# Reading a Predicted Interface: A Small Helical Binder on a Histoplasma FAS1 Domain

## The target and its site

The target is a FAS1 domain-containing protein from the fungus Histoplasma; FAS1 domains are often found in proteins involved in cell adhesion. All structures and outcomes described here are computed, and none has been measured at the bench.

Target sequence: MGDNNDRPQGEGNDPDEKVQSLLYISDILSKTREVNIFSSLTRDIEAVSTRFNNGTENSIVLAPLNSAIHGLPRKPWEDPADYRDFGEAAYTSKEGEARAEKNLKHFVEAHIVPMCPWPSQETVKTVGGRAIYWKKEDDGKVYIYPDKIEVLKIMTQASNGEVWILNRVINYL

The site combines helices and loops. The target's helices offer greasy residues (Ile37, Leu41, Ile69, Leu104) alongside charged ones (Arg43, Asp44, Glu97, Glu101). Its loops add Lys75, Trp77, Glu78, Glu88, Tyr91 and Thr92.

The binder is a 71-residue helical miniprotein.

Starting binder: NKEEKVEKIRELVEEFIEELIENMEDYEEDYIKLMKKGWLHIRKLLAEYGVKPGEVDPDEILEEVIEELEQ

Co-folded model of the target and the binder:
Amino acid sequence: MGDNNDRPQGEGNDPDEKVQSLLYISDILSKTREVNIFSSLTRDIEAVSTRFNNGTENSIVLAPLNSAIHGLPRKPWEDPADYRDFGEAAYTSKEGEARAEKNLKHFVEAHIVPMCPWPSQETVKTVGGRAIYWKKEDDGKVYIYPDKIEVLKIMTQASNGEVWILNRVINYL
Amino acid sequence: NKEEKVEKIRELVEEFIEELIENMEDYEEDYIKLMKKGWLHIRKLLAEYGVKPGEVDPDEILEEVIEELEQ
Repeated sequence: MGDNNDRPQGEGNDPDEKVQSLLYISDILSKTREVNIFSSLTRDIEAVSTRFNNGTENSIVLAPLNSAIHGLPRKPWEDPADYRDFGEAAYTSKEGEARAEKNLKHFVEAHIVPMCPWPSQETVKTVGGRAIYWKKEDDGKVYIYPDKIEVLKIMTQASNGEVWILNRVINYL
Repeated sequence: NKEEKVEKIRELVEEFIEELIENMEDYEEDYIKLMKKGWLHIRKLLAEYGVKPGEVDPDEILEEVIEELEQ
């Protein structure tokens, strides 16, 4: 059941896979330049960094491209609701800085699936609480639903899970 | 005068960013952290100087400062 042939093609079939399976997700993220913004964000959140750096918990990390993050209409630490609730000063005080940190944590956690493997079409909740599933479509591409976000690539298998590269961010608001 | 306030804010942001960069062990890995701290700091400065959010784009100021420091 956990071995789904509809998964996107990746580097997991490399002859060096046995050596690379001793790596943690944190190692894969640190070497993947196209997601280095997201990778940096995960390191600043203790619970997330700890999760990615040990073998006791399995995850699938849905890492958006740097370009996907740059293309956001607001920074990952901004929430439109904060402007409605606190006005123009939403992020100018210590309380505002704490809101930005909380929002950033929520952004990152929306991209963490707390299991591996993740069978096709099985709905899961990310650590940030988003209900998602994936499916390989007739065009041969893998998408995450409900927002139909393309999975571009699955990186080399880590001992504690996988890193999937996304063309867009998971809905975190 | 508003343009004088904006130019002063730019100078203060530049000094702030330069200090952050000097204290970083790995500038490239800490880039988003730098952006976040600068982003928060410039909004604080705009409020302190009485510059209304619609009068300037703080993201443009931050990007210009960072671009100048990378040259």

Its second helix supplies most of the contacts. Binder Ile32 packs against the target's Ile37, Leu41 and Trp77; Glu29 pairs with Arg43 and Lys36 with Glu101; Trp39 covers Lys75, Trp77, Glu78 and Tyr91. Pro53, in a loop, rests on Glu88. Each step below applies its edits to the incumbent, the best design so far.

## 1. L34V, R43Q, K44R and P53L

Three edits fall in helix 2 and one in the loop. Leu34 has no steady target contact, Arg43 and Lys44 only graze the target's Thr92, and Pro53 packs on Glu88. The edited design is superior by the score, so all four edits carry forward. Gln43 now packs on Tyr91 and Thr92, Arg44 forms a salt bridge with Glu97, and Leu53 keeps Glu88 while its backbone hydrogen-bonds to it. The opposite charges of Arg44 and Glu97 probably help, but the edits arrive together and cannot be ranked.

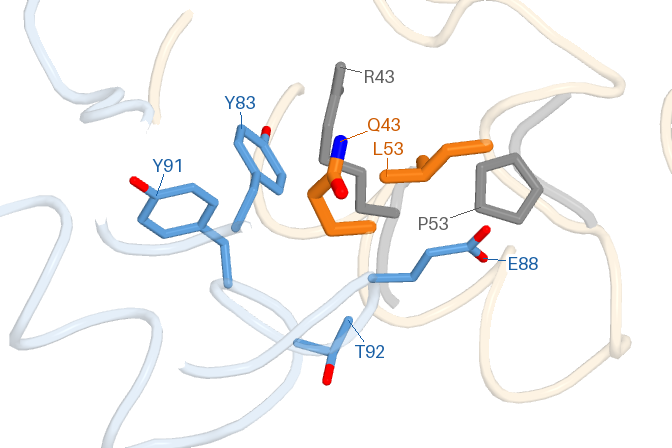
P53L and R43Q beside target residues Tyr83, Glu88, Tyr91 and Thr92, with the old side chains gray, the new ones orange and the target blue. Here and below, any dashes link polar atoms that lie close in one sampled model; the text goes by what most predictions agree on, which may be fewer bonds.

## 2. M35N, K36Y and W39H

All three positions lie on helix 2. In the incumbent, Met35 brushes the target's Trp77, Lys36 packs on Trp77 and bridges to Glu101, and Trp39 spreads over Lys75, Trp77, Glu78 and Tyr91. By the score, the variant is far inferior, and the incumbent stays. The model no longer places the binder with confidence, so no new contacts can be read. One plausible factor is that Tyr36 lacks the positive charge that faced Glu101.

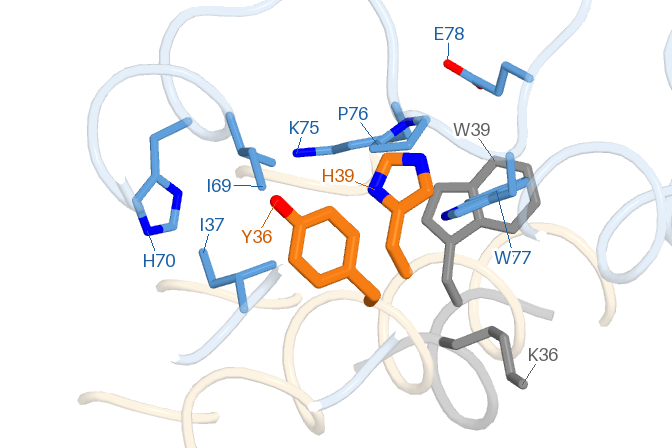
K36Y and W39H near target residues Ile37, Ile69, His70, Lys75, Pro76, Trp77 and Glu78.

## 3. I32F, M35R and Q43R

Here helix 2 changes at Ile32, which packs on the target's Ile37, Ser40, Leu41 and Trp77; at Met35, which grazes Trp77; and at Gln43, which packs on Tyr91 and Thr92. The result is inferior by the score, and the incumbent is kept. Arg43 does gain hydrogen bonds to Tyr83 and to the backbone of Glu88. Phe32, however, touches only Ile37, and Arg35 still merely grazes Trp77. The larger ring at position 32 may fit this greasy patch less well than isoleucine.

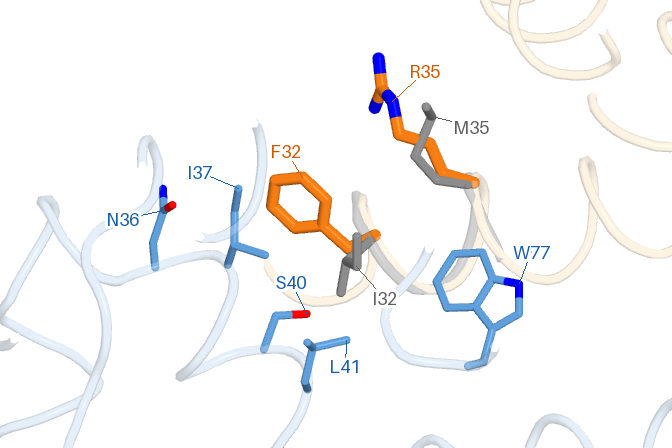
I32F and M35R near target residues Asn36, Ile37, Ser40, Leu41 and Trp77.

## 4. M24V and D30N

Met24 sits in a loop without steady target contact, while Asp30, on helix 2, lightly touches the target's Ser40. With both edits the design is superior by the score, and both carry forward. The edited residues behave much as before: Val24 is still free of the target and Asn30 still just reaches Ser40. Nearby, Glu29 now packs on Asn36 and Ser40 and Tyr31 on Ile37, though some other contacts disappear. The contacts do not clearly explain the gain.

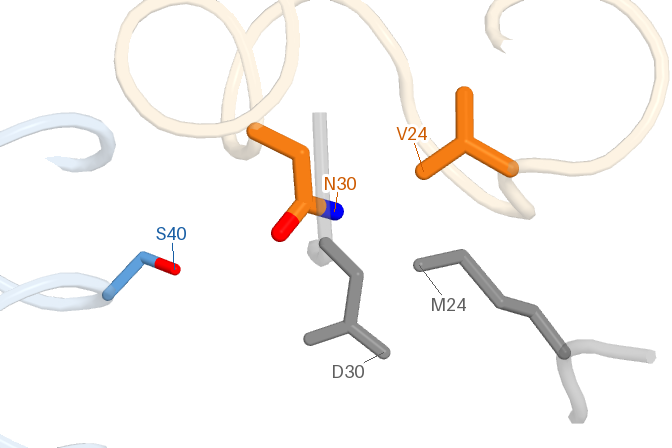
M24V and D30N, with the target's Ser40.

## 5. I32L, M35L, K36R and Q43N

These helix 2 edits keep the general character of each side chain. Ile32 packs on the target's Ile37, Leu41, Ile69, Pro76, Trp77 and Leu104; Met35 packs on Trp77; Lys36 adds its bridge to Glu101; and Gln43 hydrogen-bonds to Tyr83 and packs on Tyr91. The incumbent survives, since the new design is inferior by the score. Leu32 loses Leu104, Leu35 gains Lys75, Arg36 holds Trp77 without the bridge, and Asn43 keeps only Tyr91. The shorter Asn43 may fall short of Tyr83.

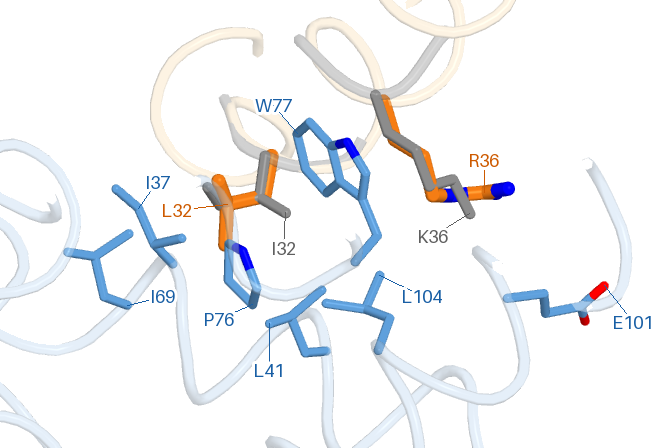
I32L and K36R near target residues Ile37, Leu41, Ile69, Pro76, Trp77, Glu101 and Leu104.

## 6. Y31N, K33F and L53I

On helix 2, Tyr31 packs on the target's Ile37 and His70, while Lys33 touches Ser40 and Leu41 and forms a salt bridge with Asp44. In the loop, Leu53 packs on Tyr83 and Glu88. Together the edits give a design far inferior by the score, and the incumbent remains. The predicted placement is too uncertain to yield contacts. A likely contributor is Phe33, which cannot replace a positive charge opposite Asp44.

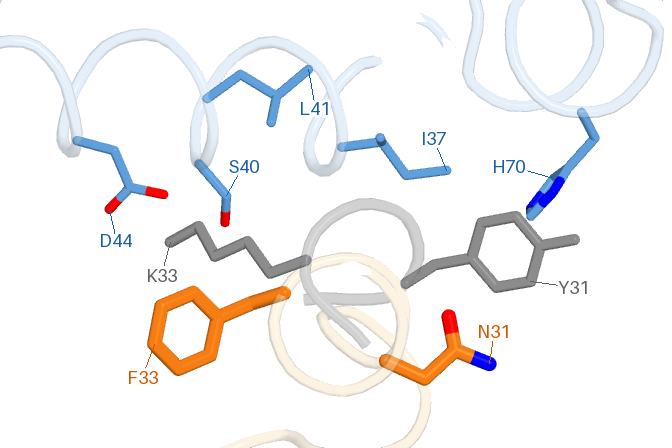
K33F and Y31N near target residues Ile37, Ser40, Leu41, Asp44 and His70.

## 7. R44F and L53F

Arg44, near the end of helix 2, packs on the target's Thr92 and bridges to Glu97; Leu53, in the loop, packs on Tyr83 and Glu88. Both become phenylalanine. By the score this pair is far inferior, leaving the incumbent in place. The complex has no dependable placement, so the fate of each contact is unknown. Losing the charge that faced Glu97 may matter, but the larger residue at 53 could equally be involved.

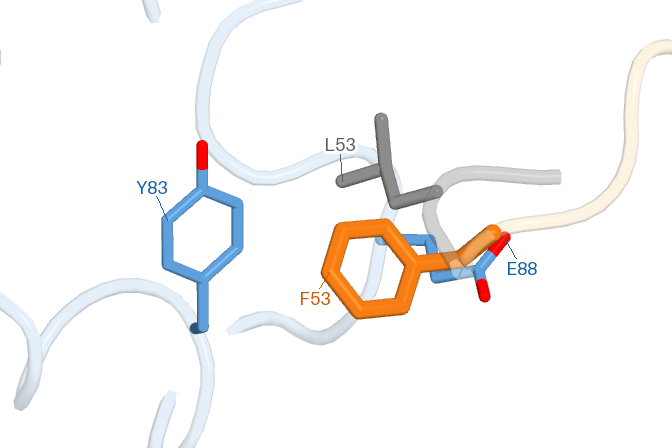
L53F near target residues Tyr83 and Glu88, with the variant laid onto the earlier design's pose.

## 8. Y31I, K33R and K36L

The edits run along helix 2. Tyr31 packs on the target's Ile37 and His70, Lys33 contacts Ser40 and Leu41 and bridges to Asp44, and Lys36 packs on Trp77 and bridges to Glu101. The incumbent holds, as the variant is inferior by the score. Ile31 keeps Ile37 but loses His70; Arg33 bridges to both Asp44 and Glu101 but gives up Ser40 and Leu41; Leu36 retains only Trp77. Without an aromatic ring, Ile31 may be a poorer partner for His70.

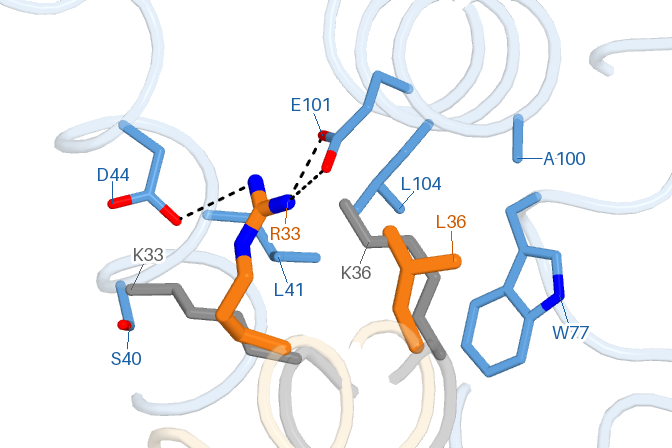
K33R and K36L near target residues Ser40, Leu41, Asp44, Trp77, Ala100, Glu101 and Leu104.

## 9. E28L, L53Y and E63Q

Two acids are replaced: Glu28 on helix 2, which bridges to the target's Arg33, and Glu63 on helix 3, which bridges to Lys75. In the loop, Leu53 packs on Tyr83 and Glu88. This combination proves far inferior by the score, so none of it is kept. Leu28 and Gln63 make no steady contact, and Tyr53 keeps only Glu88, although the binder's Asp59 picks up Lys75. Loss of the negative charge opposite Arg33 is a reasonable suspect.

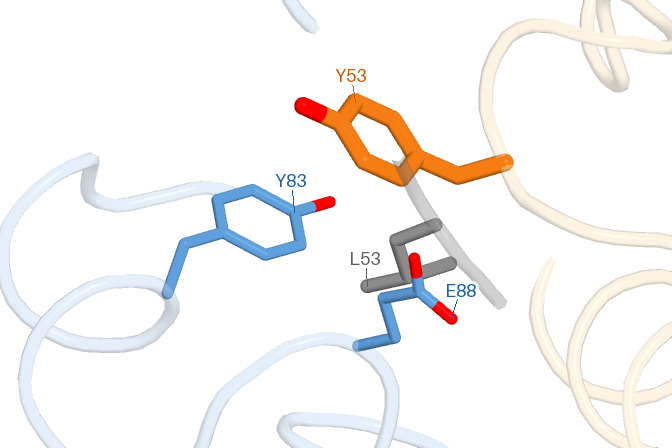
L53Y near target residues Tyr83 and Glu88.

## 10. E29Q, Y31Q, K33N and K36N

Four helix 2 residues become uncharged amides. Glu29 pairs with the target's Arg43, Lys33 with Asp44 and Lys36 with Glu101, while Tyr31 packs on Ile37 and His70. The score puts the new design far inferior to the incumbent, which stays. No trustworthy arrangement emerges from the model. Removing three charges that each faced an opposite charge probably weakens the predicted interface, though the separate contributions are hidden.

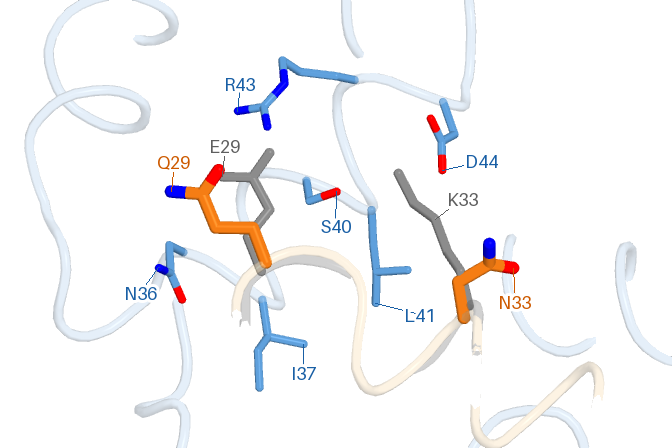
K33N and E29Q near target residues Asn36, Ile37, Ser40, Leu41, Arg43 and Asp44, with the variant laid onto the earlier design's pose.

## 11. I32A, K36L and Q43E

Helix 2 changes at Ile32, which packs on the target's Ile37, Leu41, Ile69, Pro76, Trp77 and Leu104; at Lys36, which packs on Trp77 and bridges to Glu101; and at Gln43, which bonds to Tyr83 and packs on Tyr91. Far inferior by the score, the variant is set aside. Ala32 touches only Leu41, Leu36 only Trp77, and Glu43 merely skims Tyr83, Glu88 and Thr92. Alanine is probably too small to fill isoleucine's place.

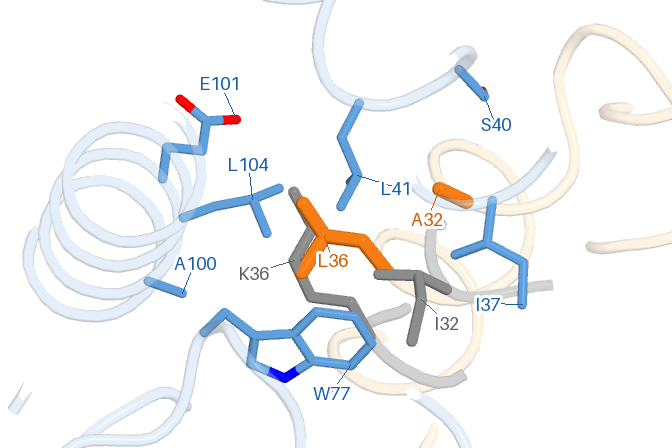
I32A and K36L near target residues Ile37, Ser40, Leu41, Trp77, Ala100, Glu101 and Leu104.

## 12. K36Q, W39D and K52S

On helix 2, Lys36 packs on the target's Trp77 and bridges to Glu101, while Trp39 packs on Trp77, Glu78 and Tyr91. Lys52, in the loop, packs on Glu88. The edited design is neither superior nor inferior by the score, merely level, so the incumbent stays. Gln36 keeps Trp77 and hydrogen-bonds to Glu101; Asp39 bridges to Lys75 and hydrogen-bonds to Trp77; Ser52 barely reaches Glu88. The new polar contacts may offset the lost aromatic surface.

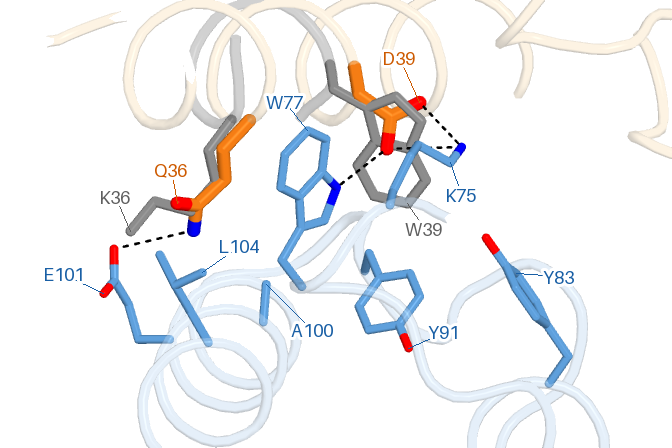
W39D and K36Q near target residues Lys75, Trp77, Tyr83, Tyr91, Ala100, Glu101 and Leu104.

## 13. N23Q, N30E, K36F and W39D

Asn23, on helix 1, has no steady target contact, and Asn30, on helix 2, lightly touches the target's Ser40. Farther along that helix, Lys36 packs on Trp77 and bridges to Glu101, and Trp39 covers Trp77, Glu78 and Tyr91. The incumbent is retained because the variant is far inferior by the score. Its position on the target is unresolved. Phe36 cannot supply the positive charge that faced Glu101, a possible part of the problem.

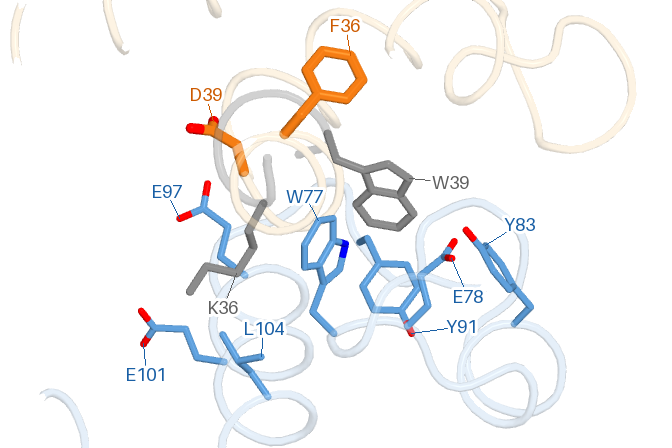
W39D and K36F near target residues Trp77, Glu78, Tyr83, Tyr91, Glu97, Glu101 and Leu104, with the variant laid onto the earlier design's pose.

## 14. E29K, N30S, R44K and L53F

Helix 2 has three edits: at Glu29, which bridges to the target's Arg43; at Asn30, which grazes Ser40; and at Arg44, which bridges to Glu97. Leu53, in the loop, packs on Tyr83 and Glu88. Taken together, they are far inferior by the score, and the incumbent persists. Lys29 only skims Arg43, Ser30 loses contact and Lys44 just touches Thr92, whereas Phe53 keeps both its partners. Lys29 now places like charge near Arg43, which probably hurts.

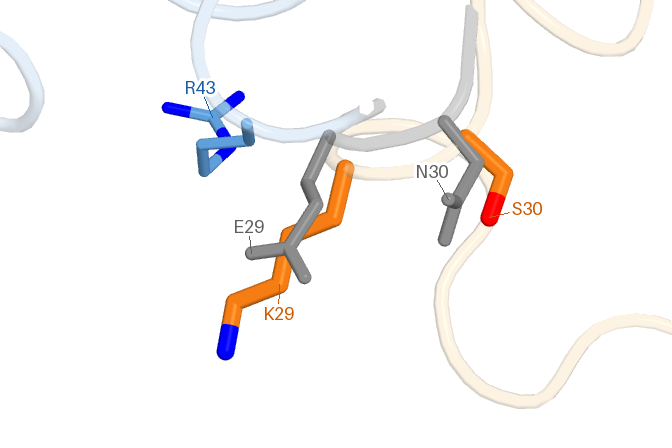
E29K and N30S near the target's Arg43, with the old binder laid onto the new pose.

## 15. E28Y, K33N and R44S

Each of these helix 2 residues forms a salt bridge: Glu28 with the target's Arg33, Lys33 with Asp44, and Arg44 with Glu97. Lys33 also contacts Ser40 and Leu41. Replacing all three gives a design inferior by the score, so the incumbent continues. Tyr28 grazes Asn36, Asn33 grazes Asp44, and Ser44 lightly touches Tyr91, Thr92 and Ser93. The loss of three charge pairs is the likely reason.

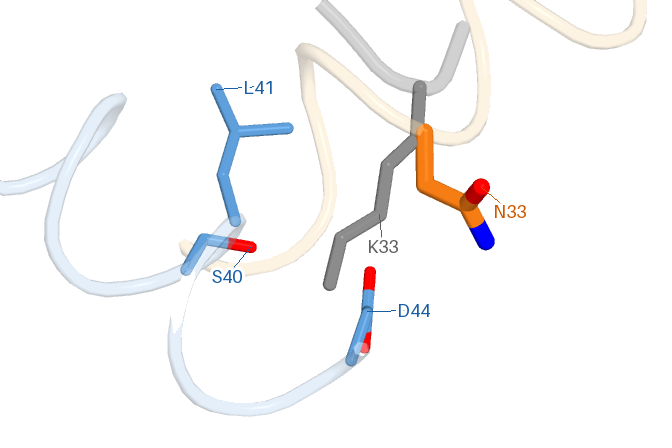
K33N near target residues Ser40, Leu41 and Asp44.

## 16. W39Y and L53F

Trp39, on helix 2, packs on the target's Trp77, Glu78 and Tyr91, and Leu53, in the loop, packs on Tyr83 and Glu88. Both are exchanged for other aromatics. The new design is far inferior by the score; the incumbent is unchanged. Yet Tyr39 keeps Trp77 and Tyr91 and gains a hydrogen bond to Tyr83, while Phe53 trades Tyr83 for Ala89 and keeps Glu88. These contacts do not explain so large a drop.

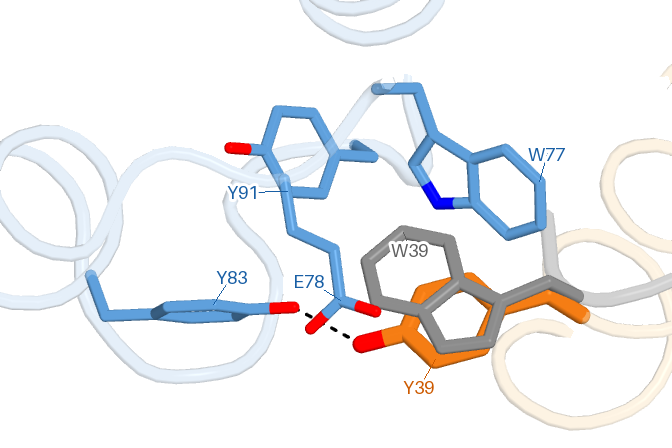
W39Y near target residues Trp77, Glu78, Tyr83 and Tyr91.

## 17. E28Q and L53M

Glu28, on helix 2, bridges to the target's Arg33, and Leu53, in the loop, packs on Tyr83 and Glu88. The edits are modest in size, and the outcome is inferior by the score, so the incumbent stands. Met53 keeps both of leucine's partners, but Gln28 has no steady contact. Nearby, Glu29 stops packing on Asn36 and Ser40, and Tyr31 leaves Ile37. The missing charge opposite Arg33 may contribute.

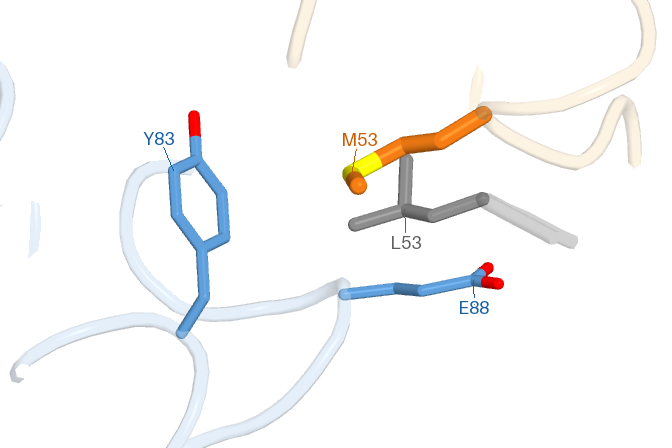
L53M near target residues Tyr83 and Glu88.

## 18. W39D, K52S and P58K

Trp39, on helix 2, packs on the target's Trp77, Glu78 and Tyr91; Lys52, in the loop, packs on Glu88; and Pro58, on helix 3, has no steady contact. This design is superior by the score, and all three edits carry forward. Asp39 hydrogen-bonds to Trp77 but sits near the like-charged Glu78, Ser52 hydrogen-bonds to Glu88, and Lys58 bridges to Glu78. That new charge pair may help. Step 12 also has W39D and K52S, but it differs at both 36 and 58, so P58K is not isolated.

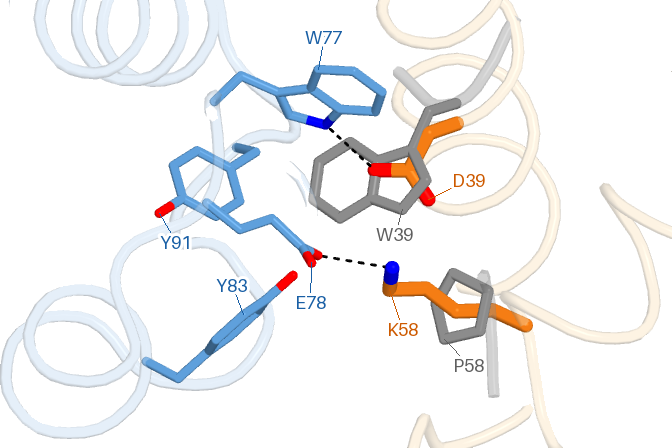
W39D and P58K near target residues Trp77, Glu78, Tyr83 and Tyr91.

## The overall best

The design from step 18 is the overall best, far superior to the starting binder by the score, and its predicted interface is confident.

Final binder: NKEEKVEKIRELVEEFIEELIENVEDYEENYIKVMKKGDLHIQRLLAEYGVSLGEVDKDEILEEVIEELEQ

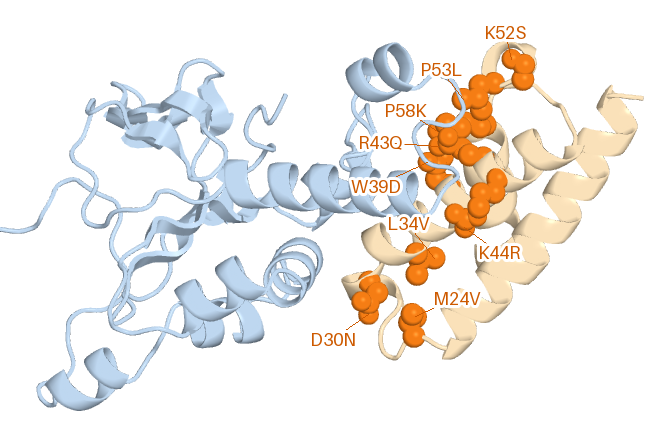
The whole final complex, with the target pale blue, the binder pale orange, and side chains that differ from the start shown as orange spheres.

## What this target wants from a binder

The predictions favor a helix that places grease and charge in alternation. At its center, Ile32 reaches Ile37, Leu41, Ile69, Pro76, Trp77 and Leu104; phenylalanine, leucine and alanine all appear in inferior designs. Tyr31, against Ile37 and His70, likewise has no successful substitute among those tried.

Around that core, charge should complement charge. Glu29 faces Arg43, Lys33 faces Asp44, Lys36 faces Glu101 and Arg44 faces Glu97. Neutral replacements generally accompany losses, although K36Q appears in a design that merely draws level. Keeping the charge is not always enough: K33R, K36R and R44K also sit in inferior designs. Glutamine is the favored choice at 43, where it reaches Tyr83 and Tyr91.

The edges are more flexible. Trp39 can give way to aspartate in the right company, and the best design pairs that change with Ser52 near Glu88 and Lys58 opposite Glu78. In the loop, leucine at 53 is favored; isoleucine, phenylalanine, tyrosine and methionine all occur in inferior designs.

What the predictions advise against is a like charge near Arg43, a shrunken residue at 32, or the loss of several charge pairs at once. Since every step combines edits, these are leanings rather than isolated effects, and whether any of these designs truly binds remains unknown.